A binder for this bacterial DUF4265 domain-containing protein has to cover a chemically mixed surface. The site spreads over strands, helices and loops, with aromatic rings lying among acidic, basic and small polar side chains. The rings offer nonpolar surface to bury, but any charged group buried along with them needs a partner to make up for the water it loses.

The target sequence is: MQPPKGFRLMGQTVKVYFRLVQDEDGYPPVAVESVWAQPTTRASEFVLDNLPFFAREATLGDTVLVREEDGHLWFEQVVHRSRNSLVRVVFFDRACVERVNNQLVALGCSTEYIKAHNLLAASIPENVNLRDVQDYLQAEASEGAIDYEEPILRQ

The starting design, a 69-residue minibinder, is: MIIYWSDFDELNLTEEEKKEAEAIFDEAYFEYLEAKKQGKVDSYGEYLYQNREGLKEKFSPEVLKKLLQ

Predicted complex (target, then binder):
Amino acid sequence: MQPPKGFRLMGQTVKVYFRLVQDEDGYPPVAVESVWAQPTTRASEFVLDNLPFFAREATLGDTVLVREEDGHLWFEQVVHRSRNSLVRVVFFDRACVERVNNQLVALGCSTEYIKAHNLLAASIPENVNLRDVQDYLQAEASEGAIDYEEPILRQ
Amino acid sequence: MIIYWSDFDELNLTEEEKKEAEAIFDEAYFEYLEAKKQGKVDSYGEYLYQNREGLKEKFSPEVLKKLLQ
Repeated sequence: MQPPKGFRLMGQTVKVYFRLVQDEDGYPPVAVESVWAQPTTRASEFVLDNLPFFAREATLGDTVLVREEDGHLWFEQVVHRSRNSLVRVVFFDRACVERVNNQLVALGCSTEYIKAHNLLAASIPENVNLRDVQDYLQAEASEGAIDYEEPILRQ
Repeated sequence: MIIYWSDFDELNLTEEEKKEAEAIFDEAYFEYLEAKKQGKVDSYGEYLYQNREGLKEKFSPEVLKKLLQ
């Protein structure tokens, strides 16, 4: 018997889909975002394995509950919070993207960048002092090259 | 580059270009999983950055130009 088309989901890597709420200015610029996730011993719970650029409810390392609808696994809620914080940097001057990325990595963050939106997401693990990251980002923001937000703080 | 493919509608990619780009990013994620298992990287973002030149070579010139604009 051949496995069904959706068989790739028997305890395997999946994409978890987030429905995004767009404000009156159209931000975020998309209505849906997906994030890679790894299985757990529970069939409807997955651990997020990369960074959301727009979703505000969950981040890298969180265990999330999903519900299948129309062939997609949709985020329902966080069932176990990781100790990772999430920050996002928008760049007004692309000349500083590499400098900011490299400094965040040097501080111990993992980063992901999307050029189309000039946006960098950074995960701040438990072993990295949140204040050190905040101090650095505030210094860069005071120079006028970036702005940033902190959708999820776990320290 | 983690945003689901629908996020690239602003790039004027054809349907075939979107499928190609999605396949390349999907493959990159699975390559990351192998690299992480070998202790070479700790996160997907680290993998993408370390391997960014190799990833650029996988895209057709038109798709790459649109992704980097």

In the starting model, the binder's first helix lies across the target's Thr13, Lys15, Trp36, Gln38 and Asp49, while its second helix reaches Asn50 and Glu98. Each step makes a few replacements in the binder and compares the variant with the running best. All structures and binding changes here are computed, with the outcomes reflecting how a structure prediction model rates each variant's interface, and none is measured.

The first step combines E22S, Y29M and L68V, and the variant scores far below the starting design. The binder's Glu22 forms a salt bridge with target Lys15, its Tyr29 packs against Thr13, Trp36 and Asp49 while hydrogen bonding to Gln38 and Asp49, and its Leu68 makes a backbone hydrogen bond to Lys115. The variant cannot be placed reliably. Serine lacks the charge and methionine the ring and hydroxyl, so either loss could be responsible.

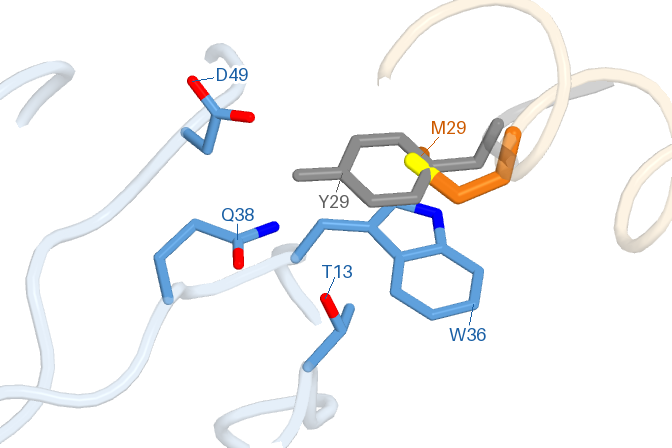
Y29M, laid onto the earlier pose near target Thr13, Trp36, Gln38 and Asp49, with the old side chain gray, the new one orange and target residues blue. These views use one predicted model apiece and draw its polar contacts as dashes; the discussion ignores those that don't recur across predictions.

E22W, Y29W and Y44W together are predicted to destabilize the complex severely. The model finds no dependable pose. Tryptophan keeps binder positions 29 and 44 aromatic, but it is bulkier than tyrosine and lacks the hydroxyl, and at 22 it removes the charge facing target Lys15. Extra ring area apparently cannot make up for these changes.

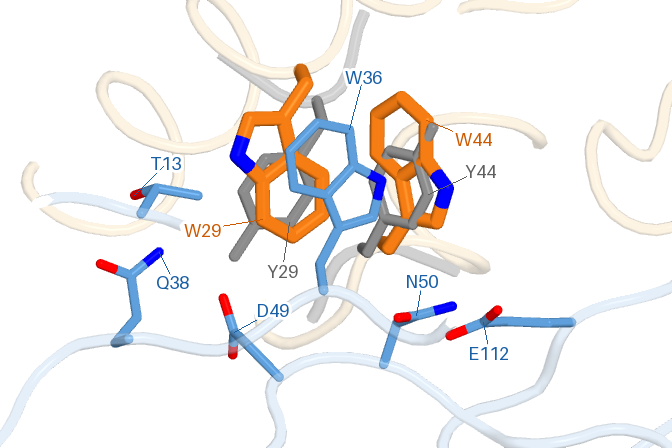
Y29W and Y44W, laid onto the earlier pose beside target Trp36, Gln38, Asp49 and Asn50.

With D7P and D26Y, predicted affinity is much lower. Binder Asp7 rests against target Val30, and Asp26 pairs with Lys15 while touching Trp36. The new arrangement is uncertain, but tyrosine cannot keep the salt bridge and proline restricts the loop's backbone, and either might matter.

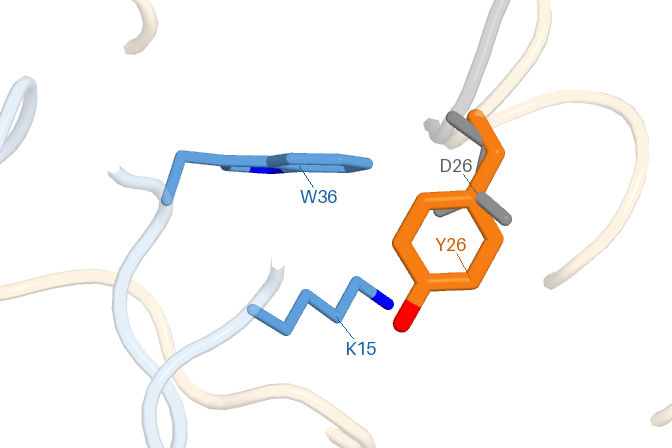
D26Y, laid onto the earlier pose near target Lys15 and Trp36.

The next step pairs G45N with Y49H and is expected to give a far weaker binder. Gly45, in the binder's second helix, only grazes target Thr111 and Glu112, while Tyr49 hydrogen bonds to Glu98. No convincing pose emerges. Asparagine may need room that glycine leaves free, and the shorter histidine may fall short of the glutamate.

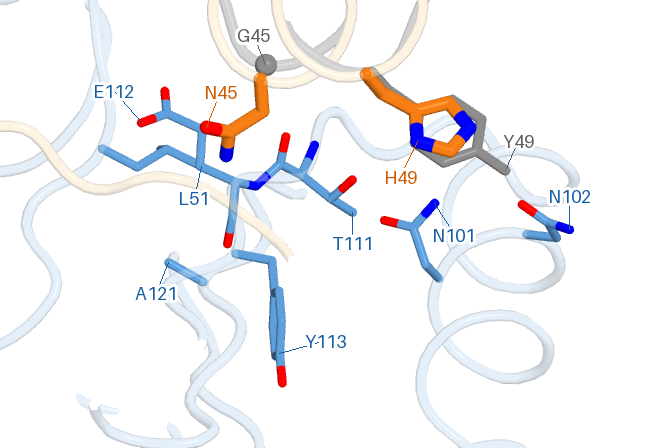
G45N and Y49H, laid onto the earlier pose near target Asn101, Thr111, Glu112 and Tyr113.

Two alanine replacements, I3A and Y44A, are predicted to weaken binding sharply. Binder Ile3 has no consistent target contact, whereas Tyr44 packs against target Asn50, and the variant has no trustworthy placement. Losing the ring is the more obvious suspect, though the two changes are not tested separately.

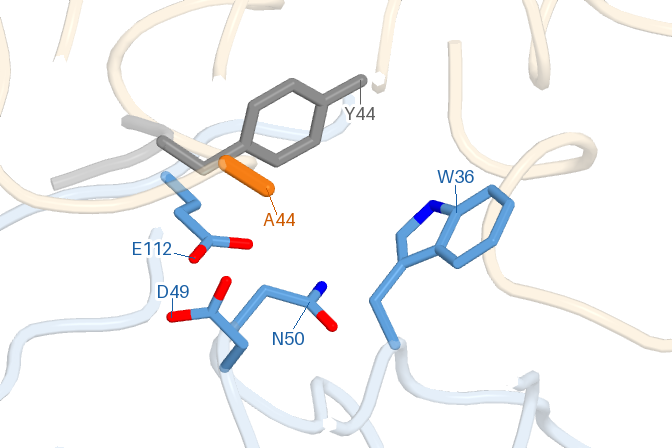
Y44A, shown with target Trp36, Asp49, Asn50 and Glu112.

A variant carrying E10S, E22R and Y32K scores far below the running best. Binder Glu10 only brushes target Pro29 and His117, but Glu22 pairs with Lys15, and Tyr32 packs against and hydrogen bonds to Asp49. The pose becomes uncertain. Arginine would put a positive charge beside Lys15, a plausible penalty even if the new lysine could reach Asp49.

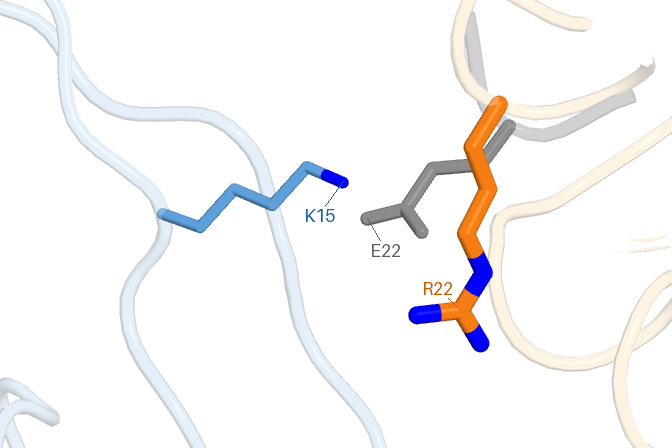
E22R, laid onto the earlier pose next to target Lys15.

M1E, I2V and Q69D leave predicted affinity about the same. At the binder's N-terminus, a faint contact from Met1 to target Tyr113 gives way to one from Glu1 to Glu98, and Val2 now grazes Tyr113. At the other end, Asp69 makes a backbone hydrogen bond to Arg94, which Gln69 only brushes. These peripheral changes seem to count for little, and the starting design remains the running best.

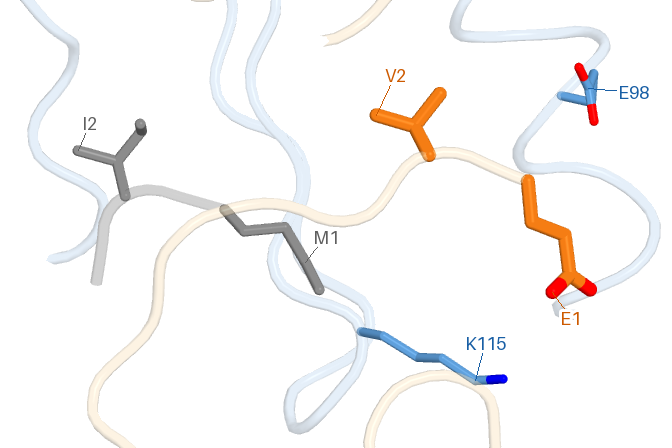
M1E and I2V near target Glu98 and Lys115, with the old binder laid onto the new pose.

The combination of I3F and L11E is predicted to stabilize the complex. Where binder Ile3 has no lasting contact, Phe3 packs against target Phe53. Glu11 gives up the faint touch of Leu11 on Ala116, and as the pose shifts, binder Asp7 leaves Val30. Burying one ring against another is a likely source of the gain, although the glutamate may contribute. Both replacements enter the running best.

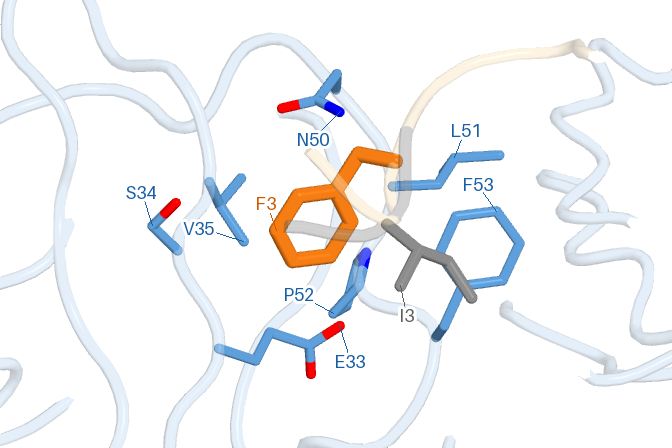
I3F near target Glu33, Leu51 and Phe53, with the old binder laid onto the new pose.

W5D with F30E is expected to make a weaker binder. Binder Trp5 packs against target Tyr113, and Phe30 against Thr13 and Trp36. In the shifted pose, Asp5 hydrogen bonds to Trp36 and Glu30 has no regular partner. Binder Ile2 and Tyr4 pick up packing on Asn101 and Tyr113, respectively, but this apparently does not repay the exchange of large rings for carboxylates, which are costly to bury.

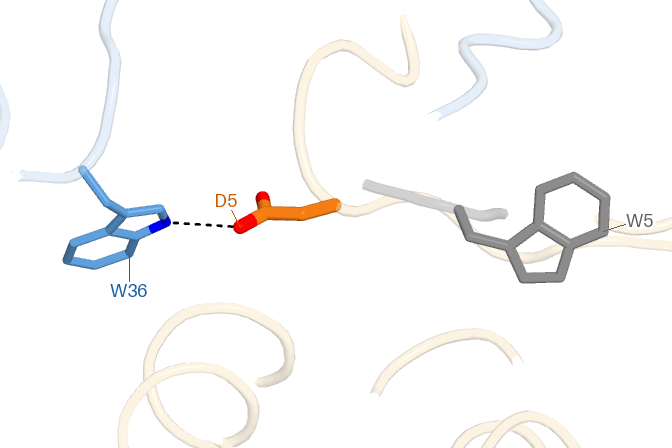
W5D near target Trp36, with the old binder laid onto the new pose.

When E22G is joined by Y29K, predicted affinity is far lower. The model cannot settle on a pose. Glycine removes the salt bridge to target Lys15 and tends to loosen a helix. Lysine might in principle pair with target Asp49, but it offers no flat face to Thr13 and Trp36 as the binder's Tyr29 does.

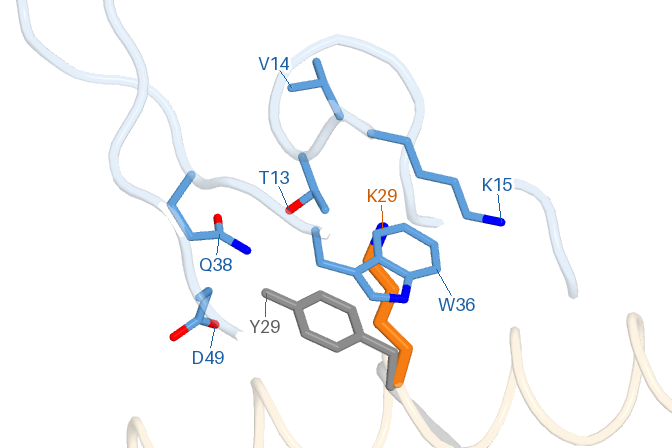
Y29K, laid onto the earlier pose among target Thr13, Trp36, Gln38 and Asp49.

Y4F and S6G together are predicted to strengthen binding. Binder Tyr4 only skims target Phe53, Tyr113 and Ile114, whereas Phe4 packs against Tyr113 and Lys115. Gly6 keeps the main-chain hydrogen bond that Ser6 makes with the backbone of Tyr113. The pose shifts, bringing binder Ile2 against Arg94 and Asp7 against Phe53, and letting Trp5 hydrogen bond to Thr111. A less polar ring and a more flexible backbone may help the loop settle, and this variant becomes the running best.

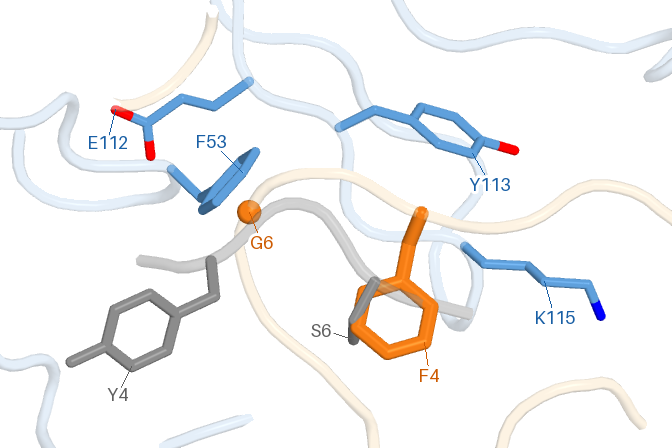
S6G and Y4F near target Phe53, Glu112, Tyr113 and Lys115, with the old binder laid onto the new pose.

The variant with G6T and D9N scores below the running best. Binder Thr6 loses the backbone bond to target Tyr113 and merely grazes Ile114, while Asn9 trades the packing of Asp9 on Ala116 for a faint contact with Val30. The binder moves, with Ile2 leaving Arg94 and Trp5 leaving Asn101 and Thr111. Since serine and glycine both allow the backbone bond, threonine's branched side chain may be the obstacle.

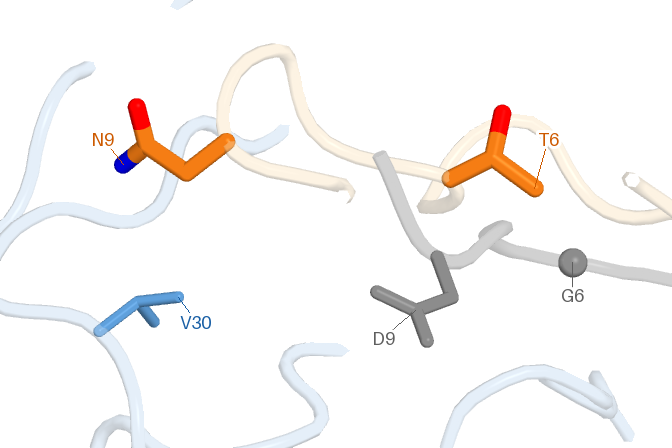
G6T and D9N near target Val30, with the old binder laid onto the new pose.

F4Y plus F30K is predicted to destabilize the complex. Binder Tyr4 makes a backbone hydrogen bond with target Tyr113 in place of the packing of Phe4 on Tyr113 and Lys115. Lys30 keeps none of the contacts that Phe30 has with Arg8, Thr13 and Trp36. The pose changes, and the same Ile2 and Trp5 contacts disappear. Neither charge tried at position 30 holds a contact, suggesting that this patch prefers a ring.

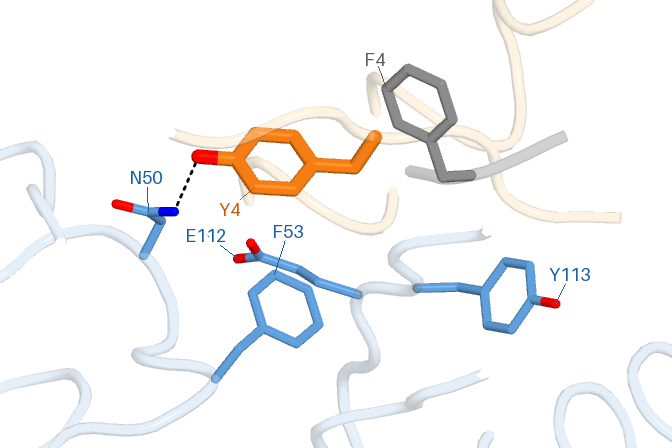
F4Y near target Phe53, Glu112 and Tyr113, with the old binder laid onto the new pose.

Introducing E31F and G45V is expected to yield a much weaker binder. No reliable pose is found. Binder Glu31 has no steady partner on the target, and Gly45 lies just within reach of Thr111 and Glu112. As with asparagine earlier, a side chain at 45 may crowd this close approach, though neither replacement is tested alone.

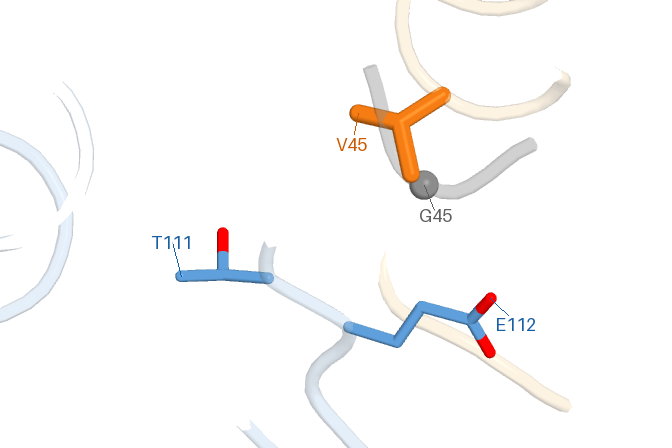
G45V beside target Thr111 and Glu112.

S43E and Q69W are predicted to weaken binding greatly. Binder Glu43 packs against target Ser110, which Ser43 hardly reaches, while Trp69 loses the backbone hydrogen bond from Gln69 to Lys115 and only brushes that residue. The pose shifts, again costing Ile2 its contact with Arg94 and Trp5 those with Asn101 and Thr111. Similar losses accompany milder declines above, so the contacts do not fully explain this one.

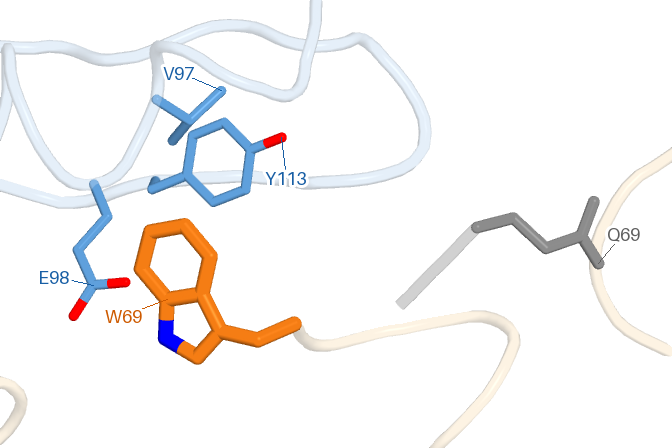
Q69W near target Val97, Glu98 and Tyr113, with the old binder laid onto the new pose.

Y29M returns alongside Q69Y, and the variant scores far below the running best. Its placement is uncertain. Methionine again removes the ring and hydroxyl that serve target Thr13, Trp36, Gln38 and Asp49. That fits the other results at binder position 29, but a bulky residue at 69 also features in the previous step and may share the blame.

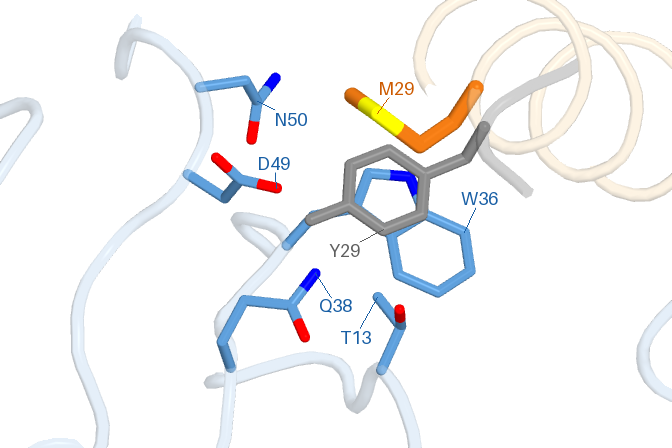
Y29M among target Thr13, Trp36, Gln38 and Asp49.

With I2K, F30Y and L67E, predicted affinity is higher. Binder Ile2 packs against target Arg94, Val97 and Lys115, but Lys2 lies elsewhere, along Glu33, Phe53 and Ile114, forming a salt bridge with Glu33 and a hydrogen bond to the backbone of Ser34. Tyr30 keeps the packing on Thr13 and Trp36, though not Arg8, and Glu67 gives up a faint contact with Lys115.

In the shifted pose, binder Phe4 gains Phe53, Glu112 and Ile114, Trp5 leaves Thr111 and Glu112, and the backbone bond to Tyr113 passes from Gly6 to Trp5. Lysine plausibly suits its new place because its carbon chain covers nonpolar surface while its tip finds an acid. All three replacements are carried forward, with their separate shares unknown.

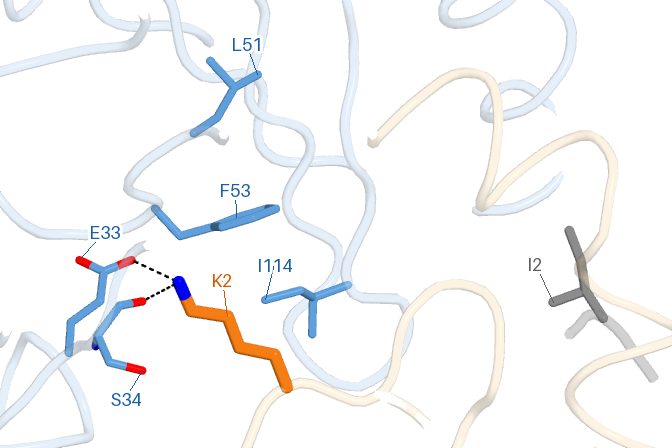
I2K near target Glu33, Ser34, Phe53 and Ile114, with the old binder laid onto the new pose.

D26E combined with Y32E is predicted to destabilize the complex heavily. Binder Asp26 pairs with target Lys15 and touches Trp36, while Tyr32 by now only grazes Asp49. The variant has no dependable pose. Glutamate keeps the charge at 26 but may be too long, and at 32 it could repel Asp49.

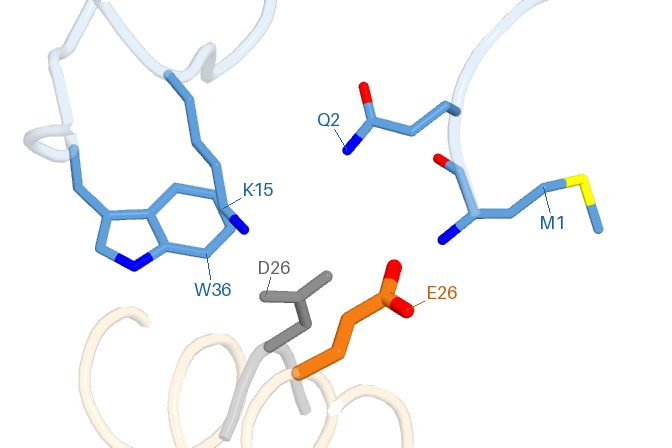
D26E, laid onto the earlier pose near target Lys15 and Trp36.

The best design overall carries I2K, I3F, Y4F, S6G, L11E, F30Y and L67E. It scores far above the start, and its interface is predicted with confidence.

Its sequence is: MKFFWGDFDEENLTEEEKKEAEAIFDEAYYEYLEAKKQGKVDSYGEYLYQNREGLKEKFSPEVLKKELQ

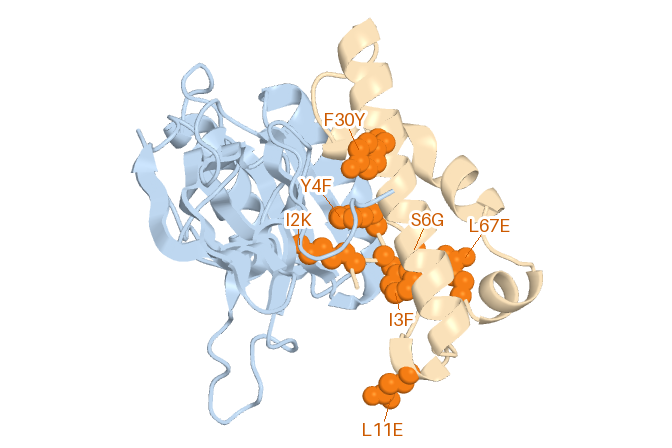
The final complex, with the target pale blue, the binder pale orange and side chains that differ from the start as orange spheres.

Because replacements always come in groups, the lessons for single positions are inferences. On the binder's first helix, the predictions favor Glu22 and Asp26 facing target Lys15, tyrosine at 29 for both packing and hydrogen bonding around Trp36, Gln38 and Asp49, and phenylalanine or tyrosine at 30 over Thr13 and Trp36. On the second helix, they favor Tyr44 against target Asn50, glycine at 45, and Tyr49 and Arg52 as partners for Glu98.

The binder's N-terminal loop is where the modelled interface has most room to improve. Here the predictions favor Lys2 reaching target Glu33, phenylalanine at 3 and 4 with Phe4 against Phe53 and Ile114, Trp5 against Val97, Asn101 and Tyr113, a small residue at 6, and Asp7 paired with Arg94. They argue against removing the acids near target Lys15, charging binder positions 5, 29, 30 or 32, adding bulk at 45 or 69, and assuming that a similar side chain can stand in for Asp26 or Tyr29.